Q: The target is a TetR family transcriptional regulator from Patulibacter.

Target sequence: MLKNGSPQGRRPDQLPAGRHGLPREAVVRNQQQRILRAVIDVTSVAGYGEMSVEDIISTAGVSRRTFYDHYTNKEAAFLAAYDDAVGRLQDDVRAAFDSADDVIARTTASLTVLIDRLASDPAMAEMCVVEVLAAGSEAVARRDDTMRRLATLIDDGVALLSGPANSLTAETIVGGIHEVIYARVLRGELDQLRDAIPDLVYAIFLPYAGPDGAAAARSSAVDAQVAQAAAR

Starting minibinder: MTDRERKTRALKLFIRLWDLQFALREAERRGAPPAEIERLRAQIAEVKRQLREIAASAGSGTPASRKFKELFRRLARFYFNQ

Predicted starting complex, target first:
Amino acid sequence: MLKNGSPQGRRPDQLPAGRHGLPREAVVRNQQQRILRAVIDVTSVAGYGEMSVEDIISTAGVSRRTFYDHYTNKEAAFLAAYDDAVGRLQDDVRAAFDSADDVIARTTASLTVLIDRLASDPAMAEMCVVEVLAAGSEAVARRDDTMRRLATLIDDGVALLSGPANSLTAETIVGGIHEVIYARVLRGELDQLRDAIPDLVYAIFLPYAGPDGAAAARSSAVDAQVAQAAAR
Amino acid sequence: MTDRERKTRALKLFIRLWDLQFALREAERRGAPPAEIERLRAQIAEVKRQLREIAASAGSGTPASRKFKELFRRLARFYFNQ
Repeated sequence: MLKNGSPQGRRPDQLPAGRHGLPREAVVRNQQQRILRAVIDVTSVAGYGEMSVEDIISTAGVSRRTFYDHYTNKEAAFLAAYDDAVGRLQDDVRAAFDSADDVIARTTASLTVLIDRLASDPAMAEMCVVEVLAAGSEAVARRDDTMRRLATLIDDGVALLSGPANSLTAETIVGGIHEVIYARVLRGELDQLRDAIPDLVYAIFLPYAGPDGAAAARSSAVDAQVAQAAAR
Repeated sequence: MTDRERKTRALKLFIRLWDLQFALREAERRGAPPAEIERLRAQIAEVKRQLREIAASAGSGTPASRKFKELFRRLARFYFNQ
């Protein structure tokens, strides 16, 4: 049996390269991923302000030296964890968006993946949606960039087909969806948003397609959820 | 065990679980011998057992025990589905 950290005198499978026969590159990548995961978990449990480097290294099973080999301080580690988690989430949302041909299906698939990923990892959701706002001006700037990229995705997918739209429409929609998600993360109720996806689709399409178009989009989202549940 | 100690131990065990799961995926990818695969699976099962034992040890219904169980459930949602 192995531990991630090495009490001295343990097996040849400790912190130096060679643990379980893994190459050194894989060991370093694993250490980085353990540190970033520890940031997520500690931030979720204690909040950003109470998080310390000692908490992170103890949780990750790495030395203080190993931590500082990767990150200057807790702020840098938090930003790295945020960027890694959000980057993976954005890749998944983009893939879902690209998986369908029509704008309603793209929107429904994107929202479904977003909500599923956040609900499946509540600690990550808390870090990305809530704790980022407490982590200083650079973290807030990263969060603002994330929101802007999501607004651009909506503009690219909807405005090309819906006629003239202004930049505030997509920004307003992204802000509204964020607030709905934020409230549910705070309450631990994010999995309940899955039932609300058709209502979110309605809200997204209303300014672009009017009430009749939004109602049609909502109906299509309901049908997609029914089909997905039947395929289980 | 105090609630602080319970929390610290659980956090360490969750990361260890994740590390073992990574090691298992790597061993499977390179076609490791069945005995190595079985050993890794046994280690994963033992860590999961220890985690469940920690959660059960908190179970008296005090406000602190309820908060710990909520945090545990939040973390376990990710780690047990890897």

A: All structures here are predictions, and computation alone decides whether a change strengthens, weakens or maintains binding.

Q: What does A23F do? The binder's Ala23, in helix 1, has no stable contact with the target.

A: It is predicted to improve binding, and this design becomes the parent. The binder shifts and Phe23 meets the target's Leu15 and Leu22, probably burying hydrophobic surface that alanine cannot reach.

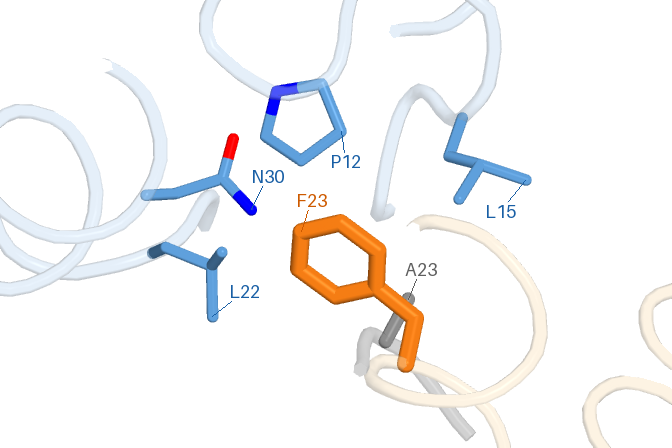
A23F, with the old side chain gray, the new one orange, and the target's Pro12, Leu15, Leu22 and Asn30 blue. Each close-up shows one of several predicted models, with close polar atoms joined by dashes; the text goes by what most predictions agree on, which may be fewer bonds.

Q: And W18Q, Q43H and L75R together? Trp18 lies against the target's Gln33, Arg34 and Arg37, Gln43 in helix 2 makes no lasting contact, and Leu75 in helix 3 touches the target's Asp41.

A: The calculation strongly disfavors them. The binder docks differently, with Gln18 at the target's Ala123, Arg75 at its Ser44, Val45 and Glu126, and His43 still free. Losing two hydrophobic contacts may undo the original fit.

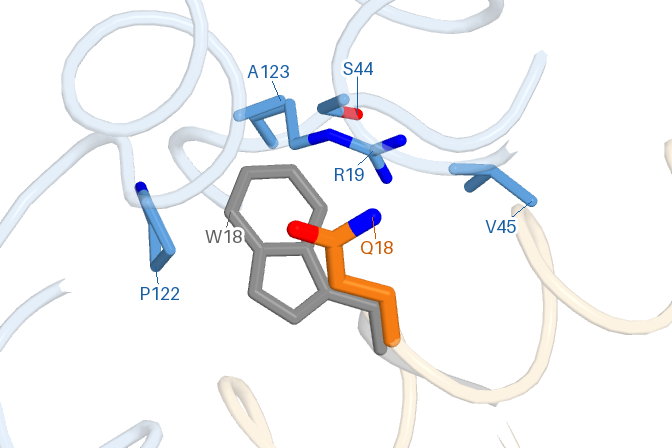
W18Q, with the parent overlaid on the new pose, near the target's Pro122 and Ala123.

Q: What about R74F with L75N, in helix 3? Arg74 touches the target's Pro122 and forms a salt bridge with its Glu126, while Leu75 meets its Asp41.

A: The pair is computed to be very unfavorable. No reliable complex emerges, perhaps because a charge pair and a nonpolar contact disappear together.

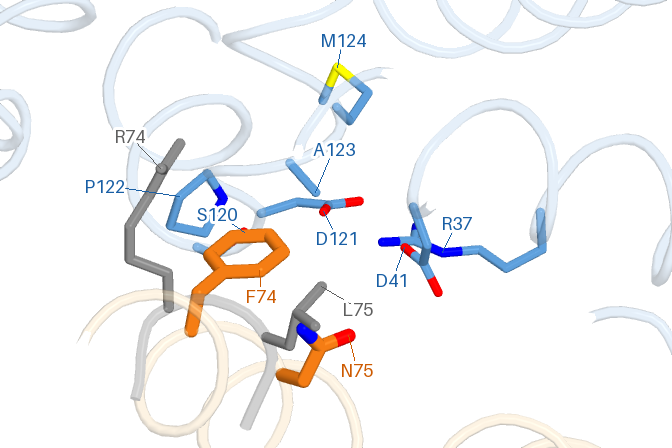
R74F and L75N, overlaid on the parent's pose, near the target's Arg37, Asp41 and Pro122.

Q: Suppose R74E replaces that arginine, alongside L40F at a helix 2 position away from the interface?

A: This is predicted to impair binding severely. The binder's placement becomes uncertain. Glu74 would plausibly repel the target's Glu126, though Phe40 may contribute.

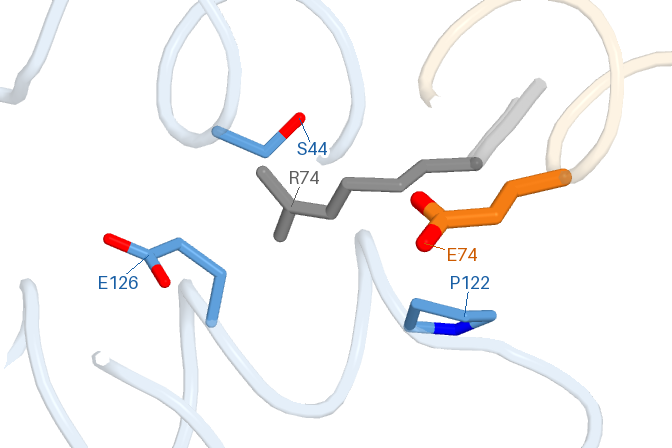
R74E beside the target's Ser44, Pro122 and Glu126.

Q: How do L71F and F78K fare? In helix 3, Leu71 touches the target's Val45, and Phe78 its Arg37 and Asp121.

A: They are heavily disfavored by the calculation, which finds no dependable arrangement. Lysine would put positive charge beside Arg37, and Phe71 might crowd Val45.

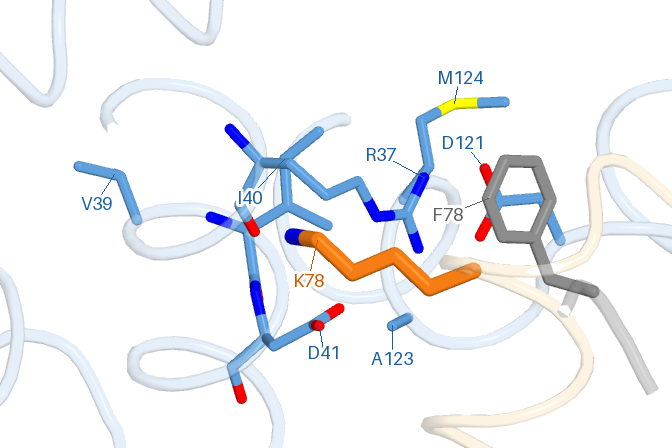
F78K, overlaid on the parent's pose, near the target's Arg37 and Asp121.

Q: And F23H with Y79F? Phe23 meets the two target leucines, and Tyr79, in helix 3, hydrogen-bonds to the target's Arg37 and Asp41.

A: Together they are computed to be highly unfavorable. The docking is unresolved. Phe79 lacks the hydroxyl for those bonds and His23 is more polar, so either could be responsible.

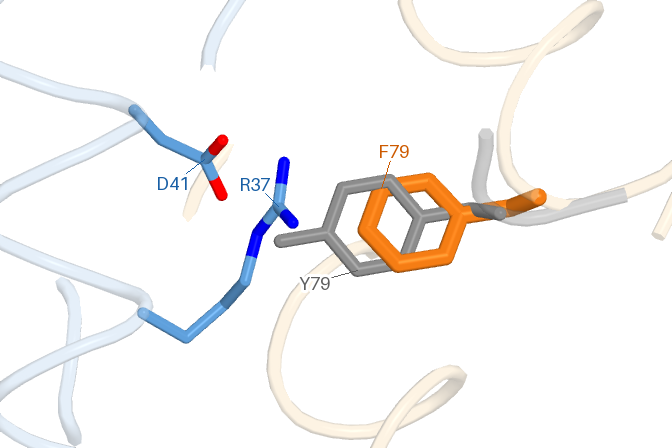
Y79F beside the target's Arg37 and Asp41.

Q: What happens with W18E alone, replacing the helix 1 ring that covers the target's Gln33, Arg34 and Arg37?

A: It is predicted to impair binding greatly, leaving no trustworthy pose. Although glutamate might seem to suit two arginines, this patch apparently needs a broad ring along their side chains.

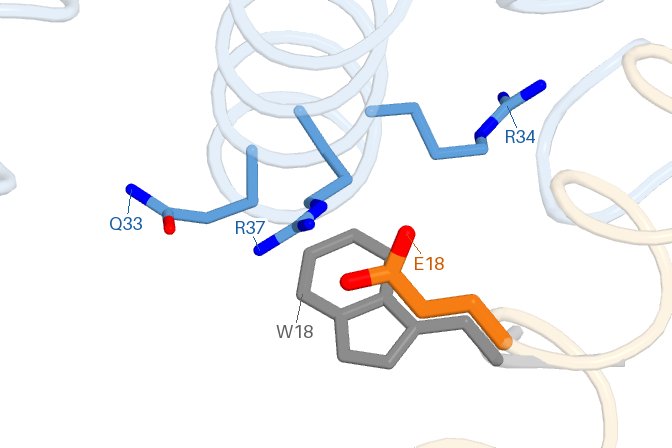
W18E, overlaid on the parent's pose, near the target's Gln33, Arg34 and Arg37.

Q: And I15N? The binder's Ile15, in helix 1, nestles among the target's Arg34, Arg37, Thr59 and Ala60.

A: The calculation strongly disfavors it. Asn15 keeps only Ala60, and the binder's Lys12 loses a hydrogen bond to the target's Ser58. Gains elsewhere, including a salt bridge from Asp19 to the target's Arg34, do not compensate. This hollow probably needs a nonpolar filling.

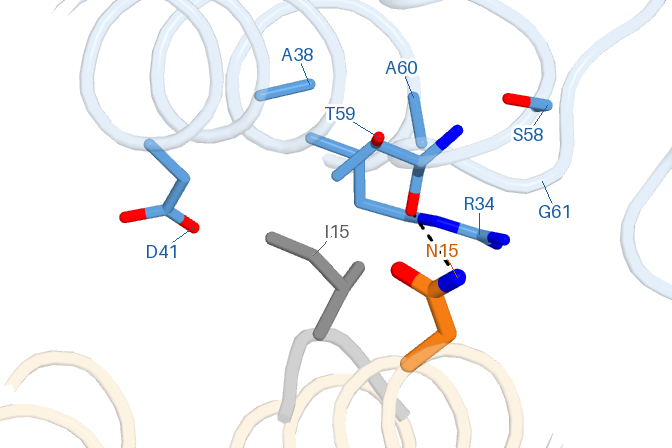
I15N among the target's Arg34, Thr59 and Ala60.

Q: What about W18Y, F78Y and Y79H? All three original rings touch the target's Arg37; Trp18 also meets its Gln33 and Arg34, Phe78 its Asp121, and Tyr79 its Asp41.

A: This combination is predicted to improve binding greatly and becomes the parent. Both new tyrosines keep their predecessors' partners, while His79 touches Arg37 and hydrogen-bonds only to Asp41. The binder's Leu11, Ile15 and Asp19 gain contacts, though Phe23 leaves the target's Leu15. The rings may let the helices seat better, but no single change can take the credit.

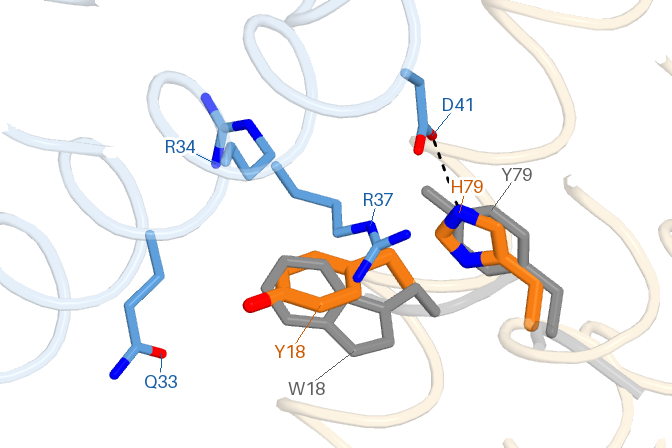
W18Y and Y79H with the target's Gln33, Arg34, Arg37 and Asp41.

Q: How do R16A, F23Q and L71S compare? Arg16, in helix 1, sits near the like-charged target Arg19. Phe23 now touches the target's Arg19, His20 and Leu22, and Leu71 its Val45.

A: They are computed to be very unfavorable. The binder relocates, Ala16 and Gln23 have no stable partners, and Ser71 only grazes the target's Glu50. Losing two hydrophobic contacts likely outweighs any relief from repulsion.

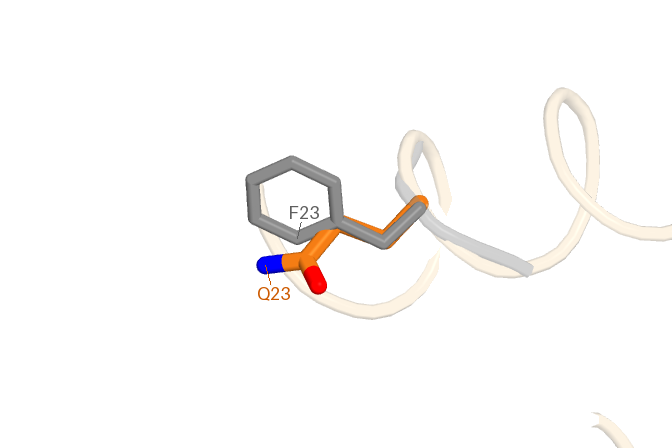
F23Q, with the parent overlaid on the new pose and no target residue close enough to draw.

Q: And K7E, K12D and R74K? In helix 1, Lys7 touches the target's Val45 and Lys12 its Ser58. Arg74 hydrogen-bonds to its Ser44 and meets its Pro122 and Ala123.

A: The set is predicted to impair binding sharply. The pose shifts, both acidic residues disengage, and Leu11 and Ile15 lose contacts, despite some gains elsewhere. Lys74 keeps the Ser44 bonds and pairs with the target's Glu126, so the charge reversals seem likelier causes.

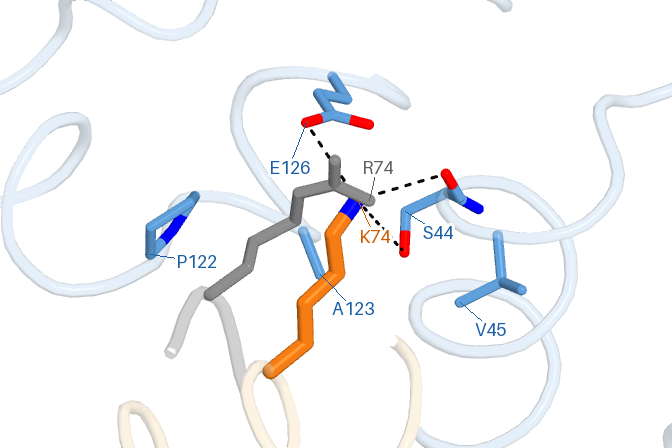
R74K near the target's Ser44, Ala123 and Glu126.

Q: What does Y78Q do, where the helix 3 ring spans the target's Arg37 and Asp121?

A: It is strongly disfavored by the calculation. Gln78 retains only Arg37, and the binder slips, costing Leu11 and Ile15 contacts. The ring seems to brace the wider interface.

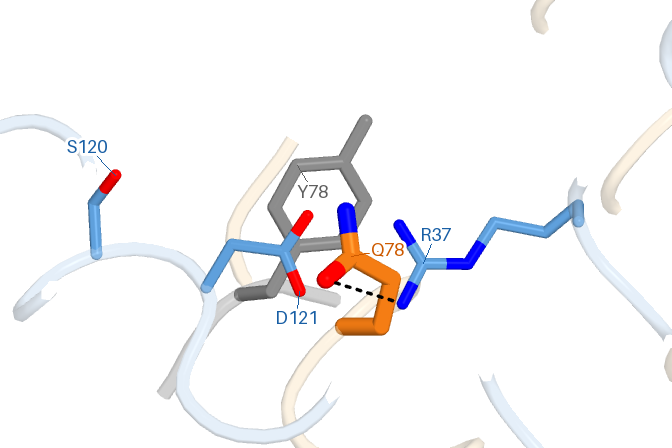
Y78Q near the target's Arg37, Ser120 and Asp121.

Q: And D19S with F22W, in helix 1? Asp19 hydrogen-bonds to the target's Asn30 and forms a salt bridge with its Arg34; Phe22 touches Asn30.

A: The calculation favors this pair, making it the parent. Ser19 gives up the salt bridge but keeps both partners, Trp22 spreads across the target's Ala26, Arg29 and Asn30, and Tyr18 gains a hydrogen bond to its Gln33. Broader coverage may explain the gain, though neither change appears alone.

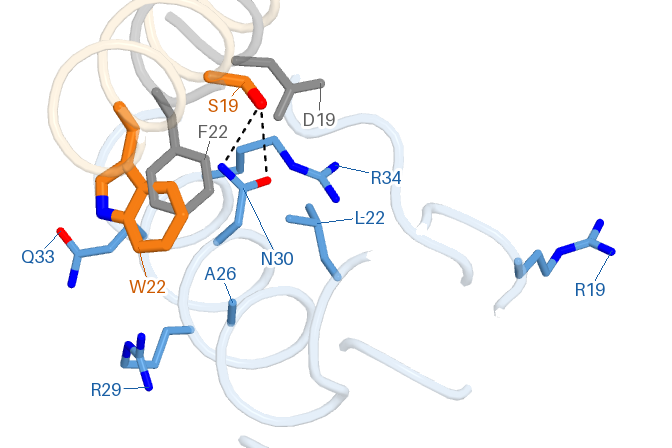
F22W and D19S near the target's Ala26, Arg29, Asn30 and Arg34.

Q: What about L11N, F14L and F23M, all in helix 1? Leu11 touches the target's Asp41, Phe14 just brushes it, and Phe23 meets the target's Leu22 and Asn30.

A: These are computed to be highly unfavorable. No convincing complex forms. Thinning this helix's hydrophobic face could weaken the interface or the binder's own fold.

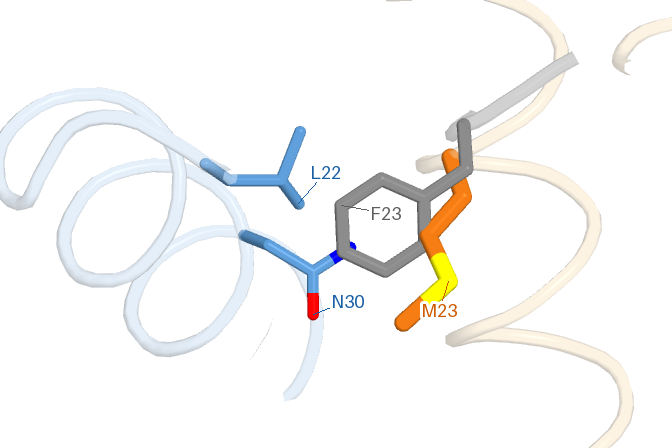
F23M, overlaid on the parent's pose, near the target's Leu22 and Asn30.

Q: And Y18R, R74A and R77M? Tyr18 engages the target's Gln33 and Arg37, and Arg74 its Ser44, Pro122 and Glu126. Arg77, in helix 3, bonds to the target's Ala119 backbone and touches its Ser120 and Pro122, close to its Arg194.

A: They are predicted to impair binding severely, with no settled placement. Several hydrogen bonds and a salt bridge are probably lost, and Arg18 would face the target's arginines.

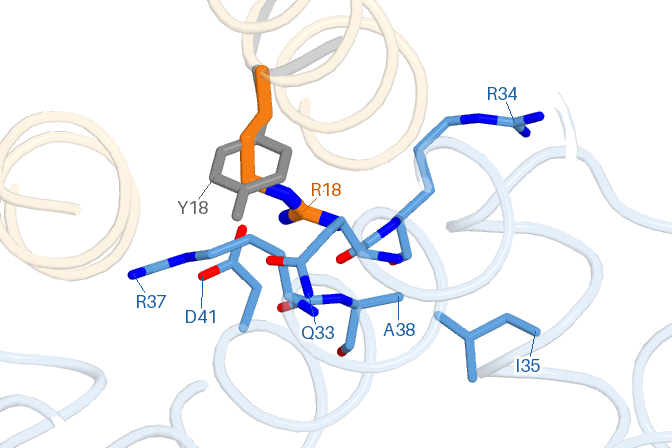
Y18R, overlaid on the parent's pose, near the target's Gln33, Arg34 and Arg37.

Q: How do K12R, F23Y and Y78W fare? Lys12 touches the target's Ser58, Phe23 its Leu22 and Asn30, and Tyr78 its Arg37 and Asp121.

A: The calculation disfavors them. The binder docks another way, with Arg12 skimming the target's Asp55, Tyr23 at its Pro12 and Asp13, and Trp78 at its Pro122, Val185, Gly188 and Leu190. The larger side chains may not fit the original site.

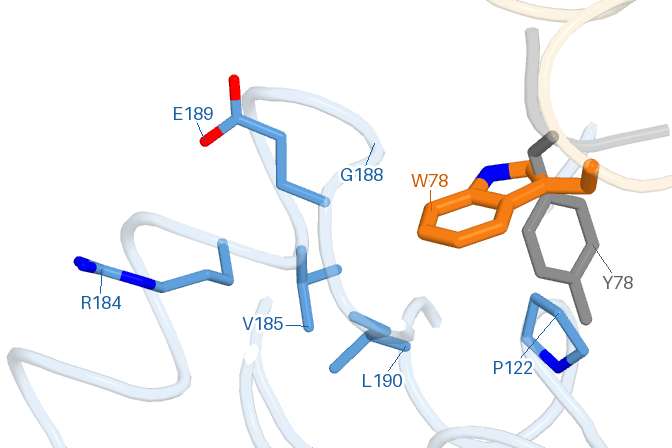
Y78W, with the parent overlaid on the new pose, near the target's Pro122, Val185 and Leu190.

Q: Which design comes out best?

A: The one carrying W18Y, D19S, F22W, A23F, F78Y and Y79H, which is predicted to bind far better than the start, with a confidently modelled interface.

Final sequence: MTDRERKTRALKLFIRLYSLQWFLREAERRGAPPAEIERLRAQIAEVKRQLREIAASAGSGTPASRKFKELFRRLARYHFNQ

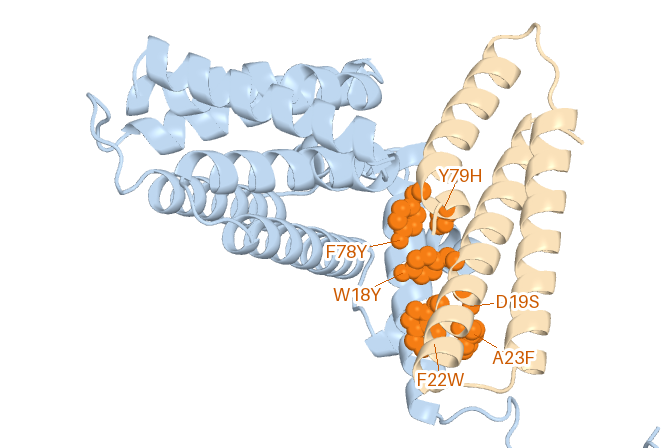
The final complex, with the target pale blue, the binder pale orange and changed side chains as orange spheres.

Q: What does this target want from a binder?

A: The predictions favor contacts from helices 1 and 3, centered on the target's Arg37. Single changes support aromatic rings at binder positions 18 and 78, nonpolar Ile15 near the target's Thr59 and Ala60, and hydrophobic Phe23 against its Leu22.

Combined changes suggest, less firmly, Trp22 with Ser19 near the target's Asn30, a hydrogen-bond donor at 79 for its Asp41, a positive residue at 74 for its Ser44 and Glu126, and leucines at 11, 71 and 75.

The predictions argue against trading the rings or hydrophobic contacts for flexible polar side chains, even where charges look complementary, and more tentatively against acidic residues at 7, 12 and 74.